Client: How can a nanobody grip a site where exposed hydrophobic side chains sit beside acidic loop residues? My target is a MoaD/ThiS family protein from Thermoprotei.

Target sequence: MTLIKFYGYYREKIGENSIEVRGAYTLQELLEKLKEELKEKKEILFEDGKLKRNILLAVNDDLVSLDNIAEVYISDKDTVSIMPLPSGG

Starting nanobody: QVQLQESGGGLVQAGGSLRLSCAASGTSLIPILDGWYRQAPGKEREFVATITSRGYTEYADSVKGRFTISRDNAKNTVYLQMNSLKPEDTAVYYCAVLLSVSRYTAYWGQGTQVTVSS

A model of the two together, with the target as the first chain:
């Protein structure tokens, strides 16, 4: 299972520190499964079926481009982090 | 102790250009994310541009094609090249960095004023 961790505002609004997802081989597949898992809470992260552009997305310690998610491969040993952009105060 | 210092702000006529710099000190780490944000009087601080340690950039729609973010890792400095400036670009510009995913804490500069006259 791939571990998805939520930070800051997203952790607070979703009400979970993390969610485990299996059967995804790319970030795009992982995010589609996450959307299904979140049900009505998906609007916290998704807009028009796509991840919101102000989200920081990381695999382990590496931030990834939201334009590359179909090309980013993941394993059951990876941690995917969902973080807000820094807010100025 | 990480410290950020912005420079390069000032008064410029519409259509002009400015280059902002943000020098980081107190760390030898290359941030996973550098960003520029701005706040106009009476408005919320808004995202302008970000660059990741791998070089991926993102821009607010209002600045795409006019602004360019870049980074000099040897100087631990991030830049914002602002071209074709408009009066609505008038704001205090702040830089911010994230050093790591596991310790999700942003460090902020004190800001530099950019004023674009019509």
């Amino acid at each position: 299972m791939t571990l998805i961790k939520f930070y800051g505002y997203y952790r607070e609004k979703i009400g979970e520190n993390s969610i485990e997802v299996r059967g995804a081989y790319t970030l795009q597949e992982l995010l589609e499964k996450l959307k299904e898992e979140l049900k009505e809470k998906k609007e916290i992260l998704f807009e028009d079926g796509k991840l919101k552009r102000n989200i920081l997305l990381a695999v382990n310690d590496d931030l990834v481009s939201l334009d590359n998610i179909a090309e980013v491969y993941i394993s059951d040993k990876d941690t995917v982090s969902i973080m807000p952009l820094p807010s100025g105060g | 102790q990480v410290q950020l210092q912005e420079s390069g702000g000032g008064l410029v006529q519409a259509g002009g250009s400015l280059r902002l710099s943000c020098a980081a000190s107190g760390t030898s780490l290359i941030p996973i994310l550098d960003g520029w944000y701005r706040q106009a009087p009476g408005k919320e601080r808004e995202f302008v541009a970000t660059i990741t340690s791998r070089g991926y950039t993102e821009y607010a729609d209002s600045v795409k094609g006019r602004f360019t973010i870049s980074r000099d890792n040897a100087k631990n400095t991030v830049y914002l090249q602002m071209n074709s400036l408009k009066p609505e670009d008038t704001a205090v510009y702040y830089c911010a960095v994230l050093l790591s995913v596991s310790r999700y804490t942003a460090y902020w500069g004190q800001g530099t004023q950019v004023t674009v006259s019509s």

Consultant: It must cover the greasy surface without stranding those charges away from water. The structures and binding effects here, however plausible, are computed rather than measured. Numbering runs sequentially along each chain, not by an antibody scheme, and each candidate modifies the running best.

Client: Is the interaction likely to be reinforced by E58W with Y104L?

Consultant: No, it is predicted to be badly undermined. The binder gives up Glu58's salt bridge to target Arg53, and Tyr104's hydrogen bond to the backbone of target Pro84. No reliable pose emerges to separate the effects.

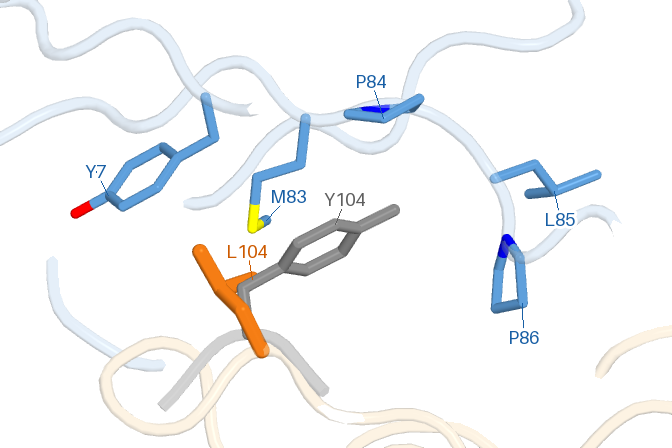
Y104L near target Tyr7, Met83 and Pro84, with the old side chain gray, the new one orange and target residues blue. Throughout, dashed lines are the polar contacts of just the one model drawn; the text follows the consensus of the predictions, so the two can differ.

Client: Do T50V and V101L make it a weaker binder?

Consultant: Yes, weaker in the prediction. Binder Thr50 only grazes target Leu85, while Val101 sits against target Asp61 and Met83. A longer leucine might crowd that spot, but the pose is uncertain.

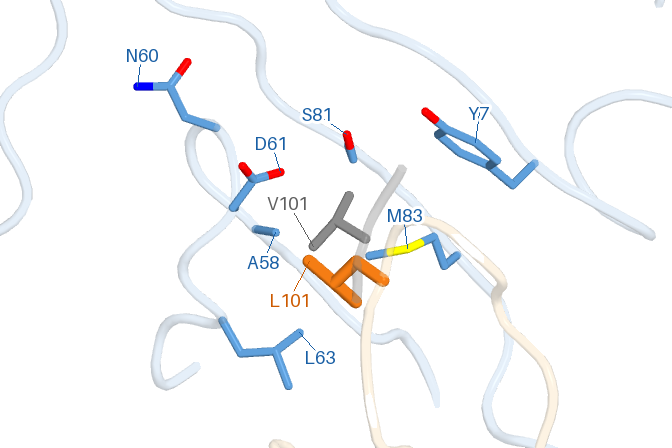
V101L near target Ala58, Asp61 and Met83.

Client: Were the binder to carry L33R and R54K, how would it fare?

Consultant: Likely far worse, with no dependable pose. Leu33 in CDR1 meets target Leu56, Leu63 and Pro86, where burying a charge is probably costly. Lysine might also alter Arg54's salt bridge to target Asp62.

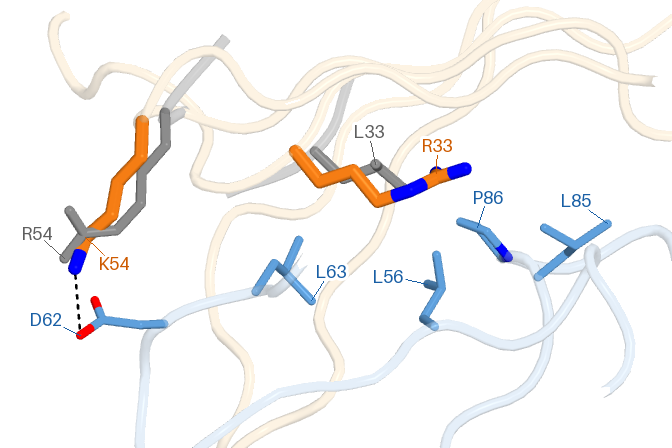
L33R and R54K near target Leu56, Asp62 and Leu63.

Client: What is the expected effect of I32Y with S102N?

Consultant: Binding is expected to fall sharply. Ile32 rests on target Leu63, and Ser102 just brushes target Asp61. Tyrosine may be too bulky, though there is no trustworthy pose to check.

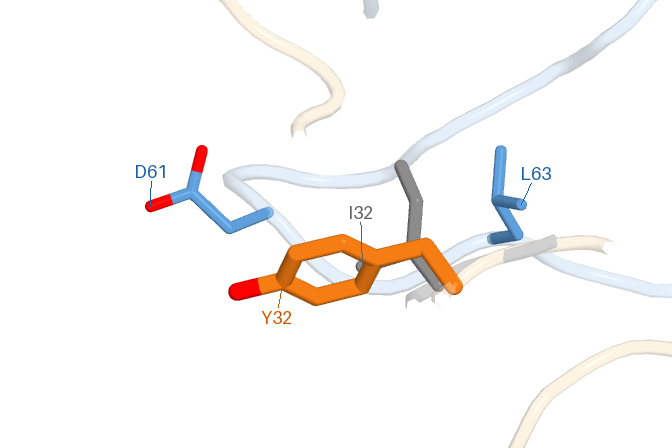
I32Y near target Asp61 and Leu63.

Client: Are L33F and Y104L likely to reinforce the interaction?

Consultant: No, they are predicted to undermine it. Phe33 adds target Leu85 to leucine's contacts. Leu104 keeps target Tyr7 and Met83 but loses Pro84 and its hydrogen bond, so any gain from the ring seems outweighed.

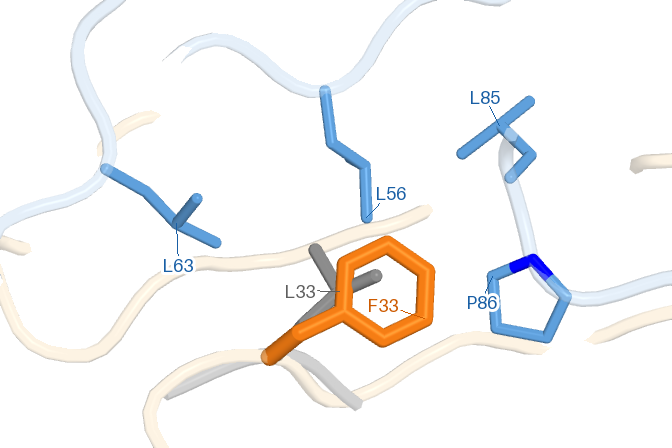
L33F near target Leu56, Leu63, Leu85 and Pro86.

Client: Does L33V with Y56T weaken binding?

Consultant: Yes, modelled binding is weaker. Val33 retains target Leu56 but no longer reaches Leu63 or Pro86, and Thr56 lacks tyrosine's contact with target Ser65. Both side chains appear too short.

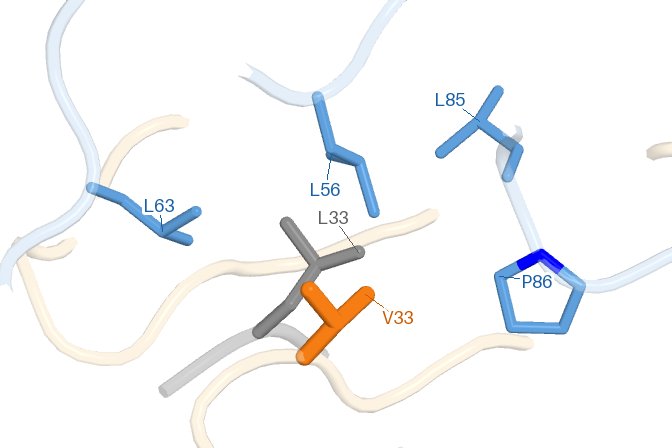
L33V near target Leu56, Leu63 and Pro86.

Client: How would a candidate carrying Y56H and Y104L fare?

Consultant: Likely worse than the running best. His56 lets go of target Ser65, and Leu104 again loses target Pro84, with no new contact to compensate.

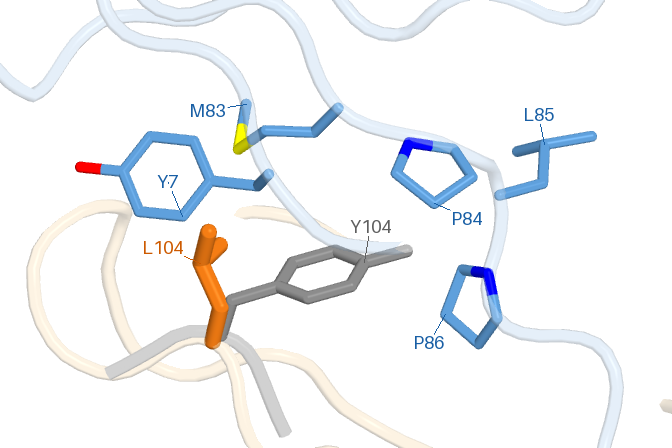
Y104L near target Tyr7, Met83 and Pro84.

Client: What should I expect from L33E with Y56H?

Consultant: Greatly diminished predicted binding, and no settled pose. A carboxylate probably suits the target's Leu56 and Leu63 patch poorly, and histidine may again forfeit target Ser65.

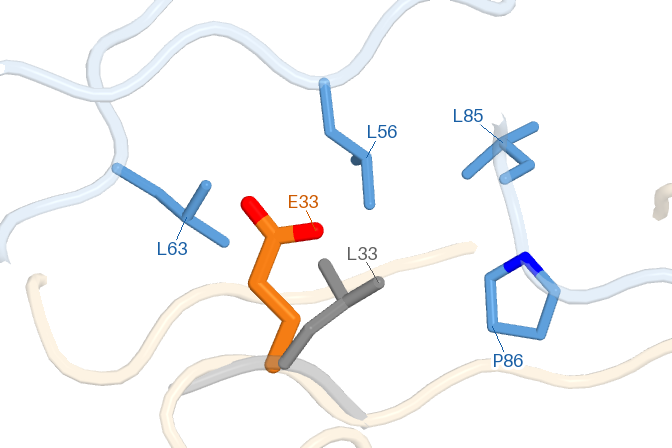
L33E laid onto the earlier design's pose, near target Leu56, Leu63 and Pro86.

Client: Is the interaction likely to be reinforced by S53R with Y104P?

Consultant: Yes, the prediction has it reinforced, making this the running best. Ser53 has no lasting contact, whereas the binder's new Arg53 forms a salt bridge with target Asp62 and a hydrogen bond to Asp61's backbone. Pro104 keeps target Tyr7 but gives up Pro84. Matching the acidic loop plausibly helps, though neither mutation is tested alone.

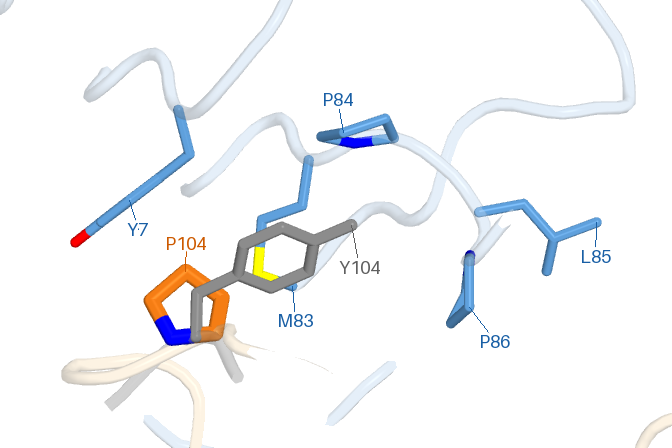
Y104P near target Tyr7, Met83 and Pro84.

Client: Do Y56W and P104D make that design a weaker binder?

Consultant: Yes, it is computed to be weaker. Trp56 still meets target Ser65, and Asp104 target Tyr7, which binder Val101 now touches too. The contacts don't explain the drop; stripping water from aspartate might.

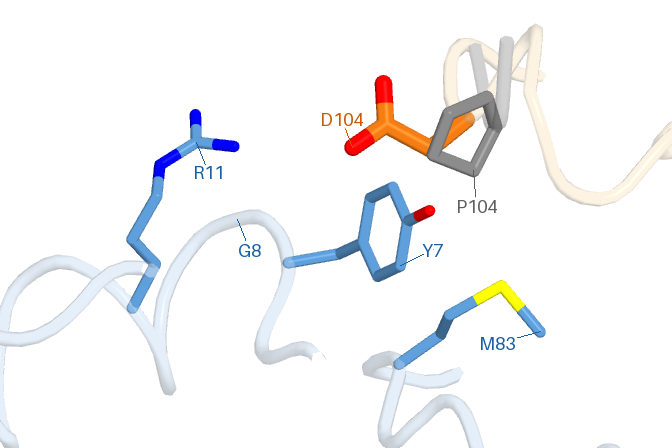
P104D near target Tyr7, Arg11 and Met83.

Client: Were it to carry L33Y and T52W, how would it fare?

Consultant: Likely better, and both carry forward. Tyr33 keeps target Leu56, Leu63 and Pro86 and adds Leu85. In CDR2, Trp52 extends threonine's contact with target Leu63 to Val64 and Ser65. The broad rings seem to cover this surface well, although framework Tyr37 and Phe47 lose their target contacts.

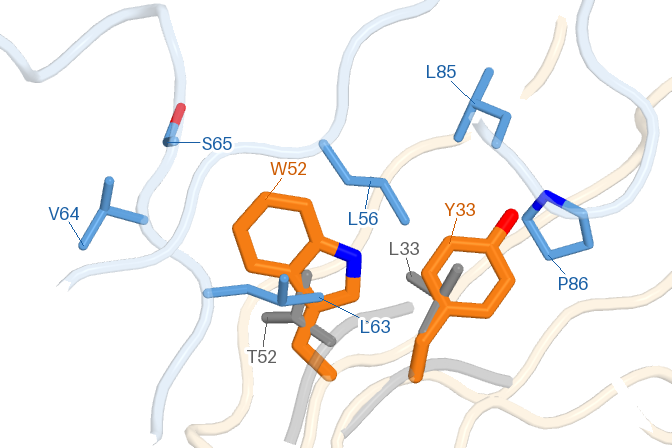
L33Y and T52W near target Leu56, Leu63, Val64, Ser65 and Leu85.

Client: What is the expected effect of D34S with W52T?

Consultant: They are expected to diminish binding. Thr52 loses target Val64 and Ser65, while binder position 34 has no stable contact either way. Lost coverage is the likelier cause, despite an added salt bridge from binder Arg53 to target Asp61.

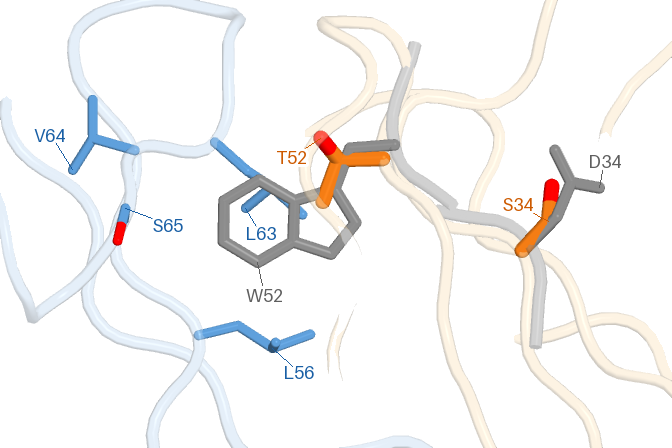
W52T and D34S near target Leu63, Val64 and Ser65.

Client: Are R53H and R54H likely to reinforce the interaction?

Consultant: No, they are predicted to undermine it. The binder's arginines engage target Asp61 and Asp62 between them, and neither histidine holds a contact. Shorter and mostly neutral, histidine seems a poor partner for this loop.

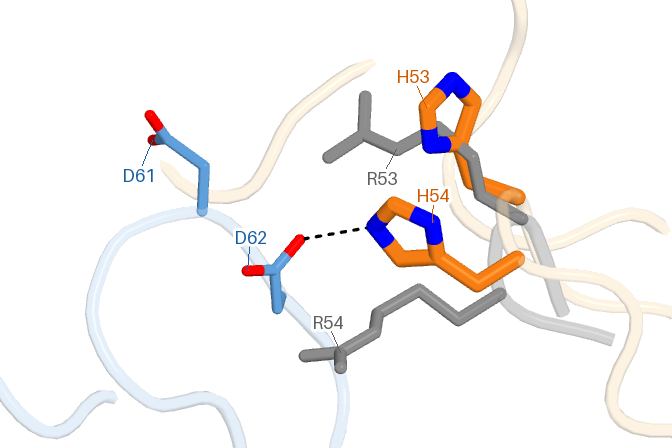
R53H and R54H near target Asp61 and Asp62.

Client: Does reverting with Y33L and P104Y weaken binding?

Consultant: Yes, predicted binding is much weaker. Tyr104 regains its hydrogen bond to target Pro84, but Leu33 lacks tyrosine's contacts with target Leu85 and Pro86, and binder Leu98 also leaves Pro86. The restored bond apparently cannot offset the lost packing.

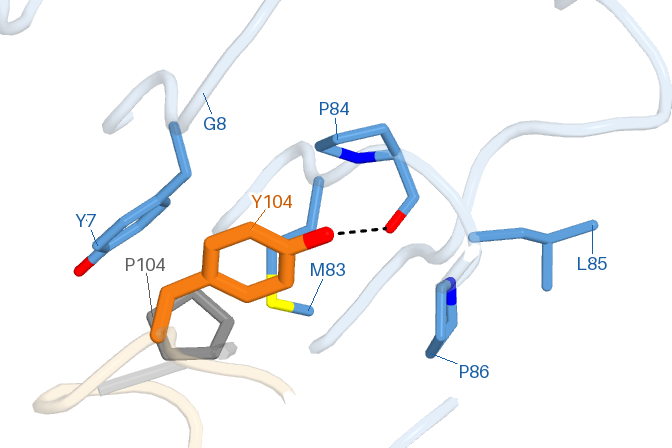
P104Y near target Tyr7, Met83 and Pro84.

Client: How would the binder fare with I32W and P104M?

Consultant: Likely far worse, and it cannot be placed with confidence. In the running best, Ile32 meets target Leu63, and Pro104 target Tyr7 and Met83. A large ring at 32 is again suspect, though losing proline's rigidity could also matter.

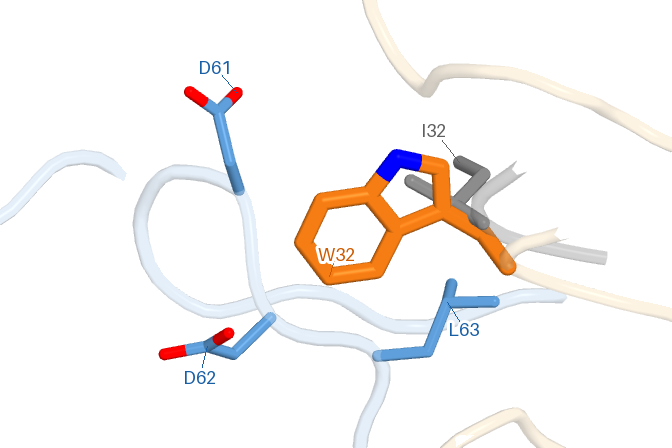
I32W near target Asp61, Asp62 and Leu63.

Client: What effect should D34S with L98I have?

Consultant: They are expected to enhance binding, and both join the running best. Ile98 in CDR3 keeps leucine's contact with target Pro86, which binder Ala96 now meets too. Ser34, like aspartate, has no steady target partner. Snugger packing or removal of a charge could each contribute.

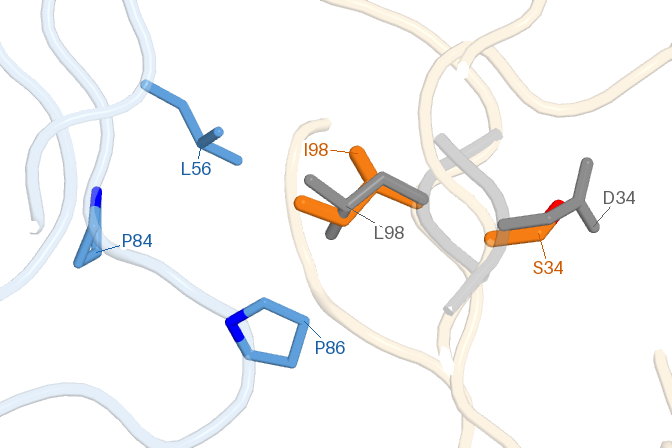
L98I and D34S near target Leu56, Pro84 and Pro86.

Client: Is the interaction likely to be reinforced by V101P with S102G?

Consultant: No, it is predicted to be severely undermined. Pro101 keeps target Ala58 and Asp61 but loses Met83, while Gly102, like serine, only skims target Tyr7. That modest contact change hardly explains so large a drop; both mutations may disturb the CDR3 backbone.

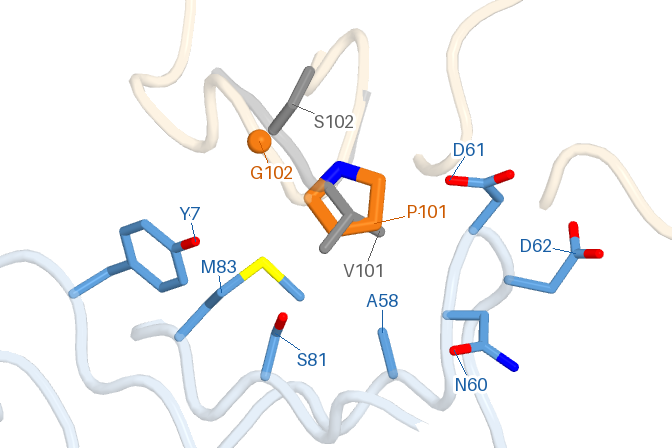
V101P and S102G near target Tyr7, Ala58, Asp61 and Met83.

Client: Do R53H and A106F make it a weaker binder?

Consultant: Yes, weaker as modelled. Phe106 adds target Leu85 to alanine's Pro86 contact, but binder Ile98 loses Pro86. His53 drops arginine's bonds to target Asp61 and Asp62, although binder Arg54 gains a salt bridge to Asp62. Either mutation could be responsible.

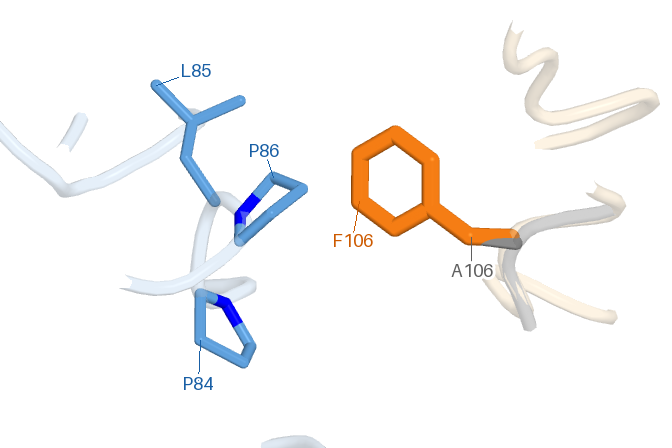
A106F near target Pro84, Leu85 and Pro86.

Client: Which design is best overall?

Consultant: The one carrying L33Y, D34S, T52W, S53R, L98I and Y104P. It is predicted to bind far better than the start, with a confidently modelled interface.

Final sequence: QVQLQESGGGLVQAGGSLRLSCAASGTSLIPIYSGWYRQAPGKEREFVATIWRRGYTEYADSVKGRFTISRDNAKNTVYLQMNSLKPEDTAVYYCAVILSVSRPTAYWGQGTQVTVSS

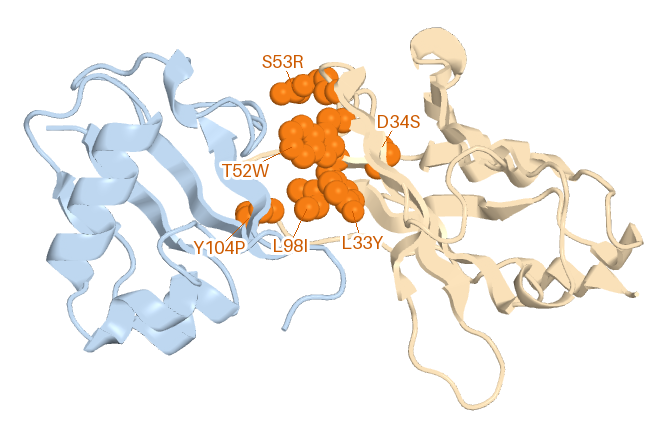
The whole final complex, with the target pale blue, the binder pale orange and side chains that differ from the start as orange spheres.

Client: So what does this target want from a binder?

Consultant: The predictions favor broad hydrophobic coverage with positive charge at its edge. That means aromatic binder residues, Tyr33 over target Leu56, Leu63, Leu85 and Pro86, and Trp52 along target Leu63 to Ser65. Beside them, binder Arg53 and Arg54 meet the target's acidic Asp61 and Asp62 loop.

Compact nonpolar residues are favored elsewhere: Ile32 on target Leu63, Val101 on target Ala58 and Met83, and Pro104 on target Tyr7 and Met83. The binder's Tyr37, Ala96, Ile98, Ala106 and Trp108 surround target Pro86.

The predictions discourage charged or shortened side chains at binder position 33, large rings at 32, histidine at 53 and a proline-glycine pair at 101 and 102. Because the mutations come in pairs, each single-position preference remains an inference.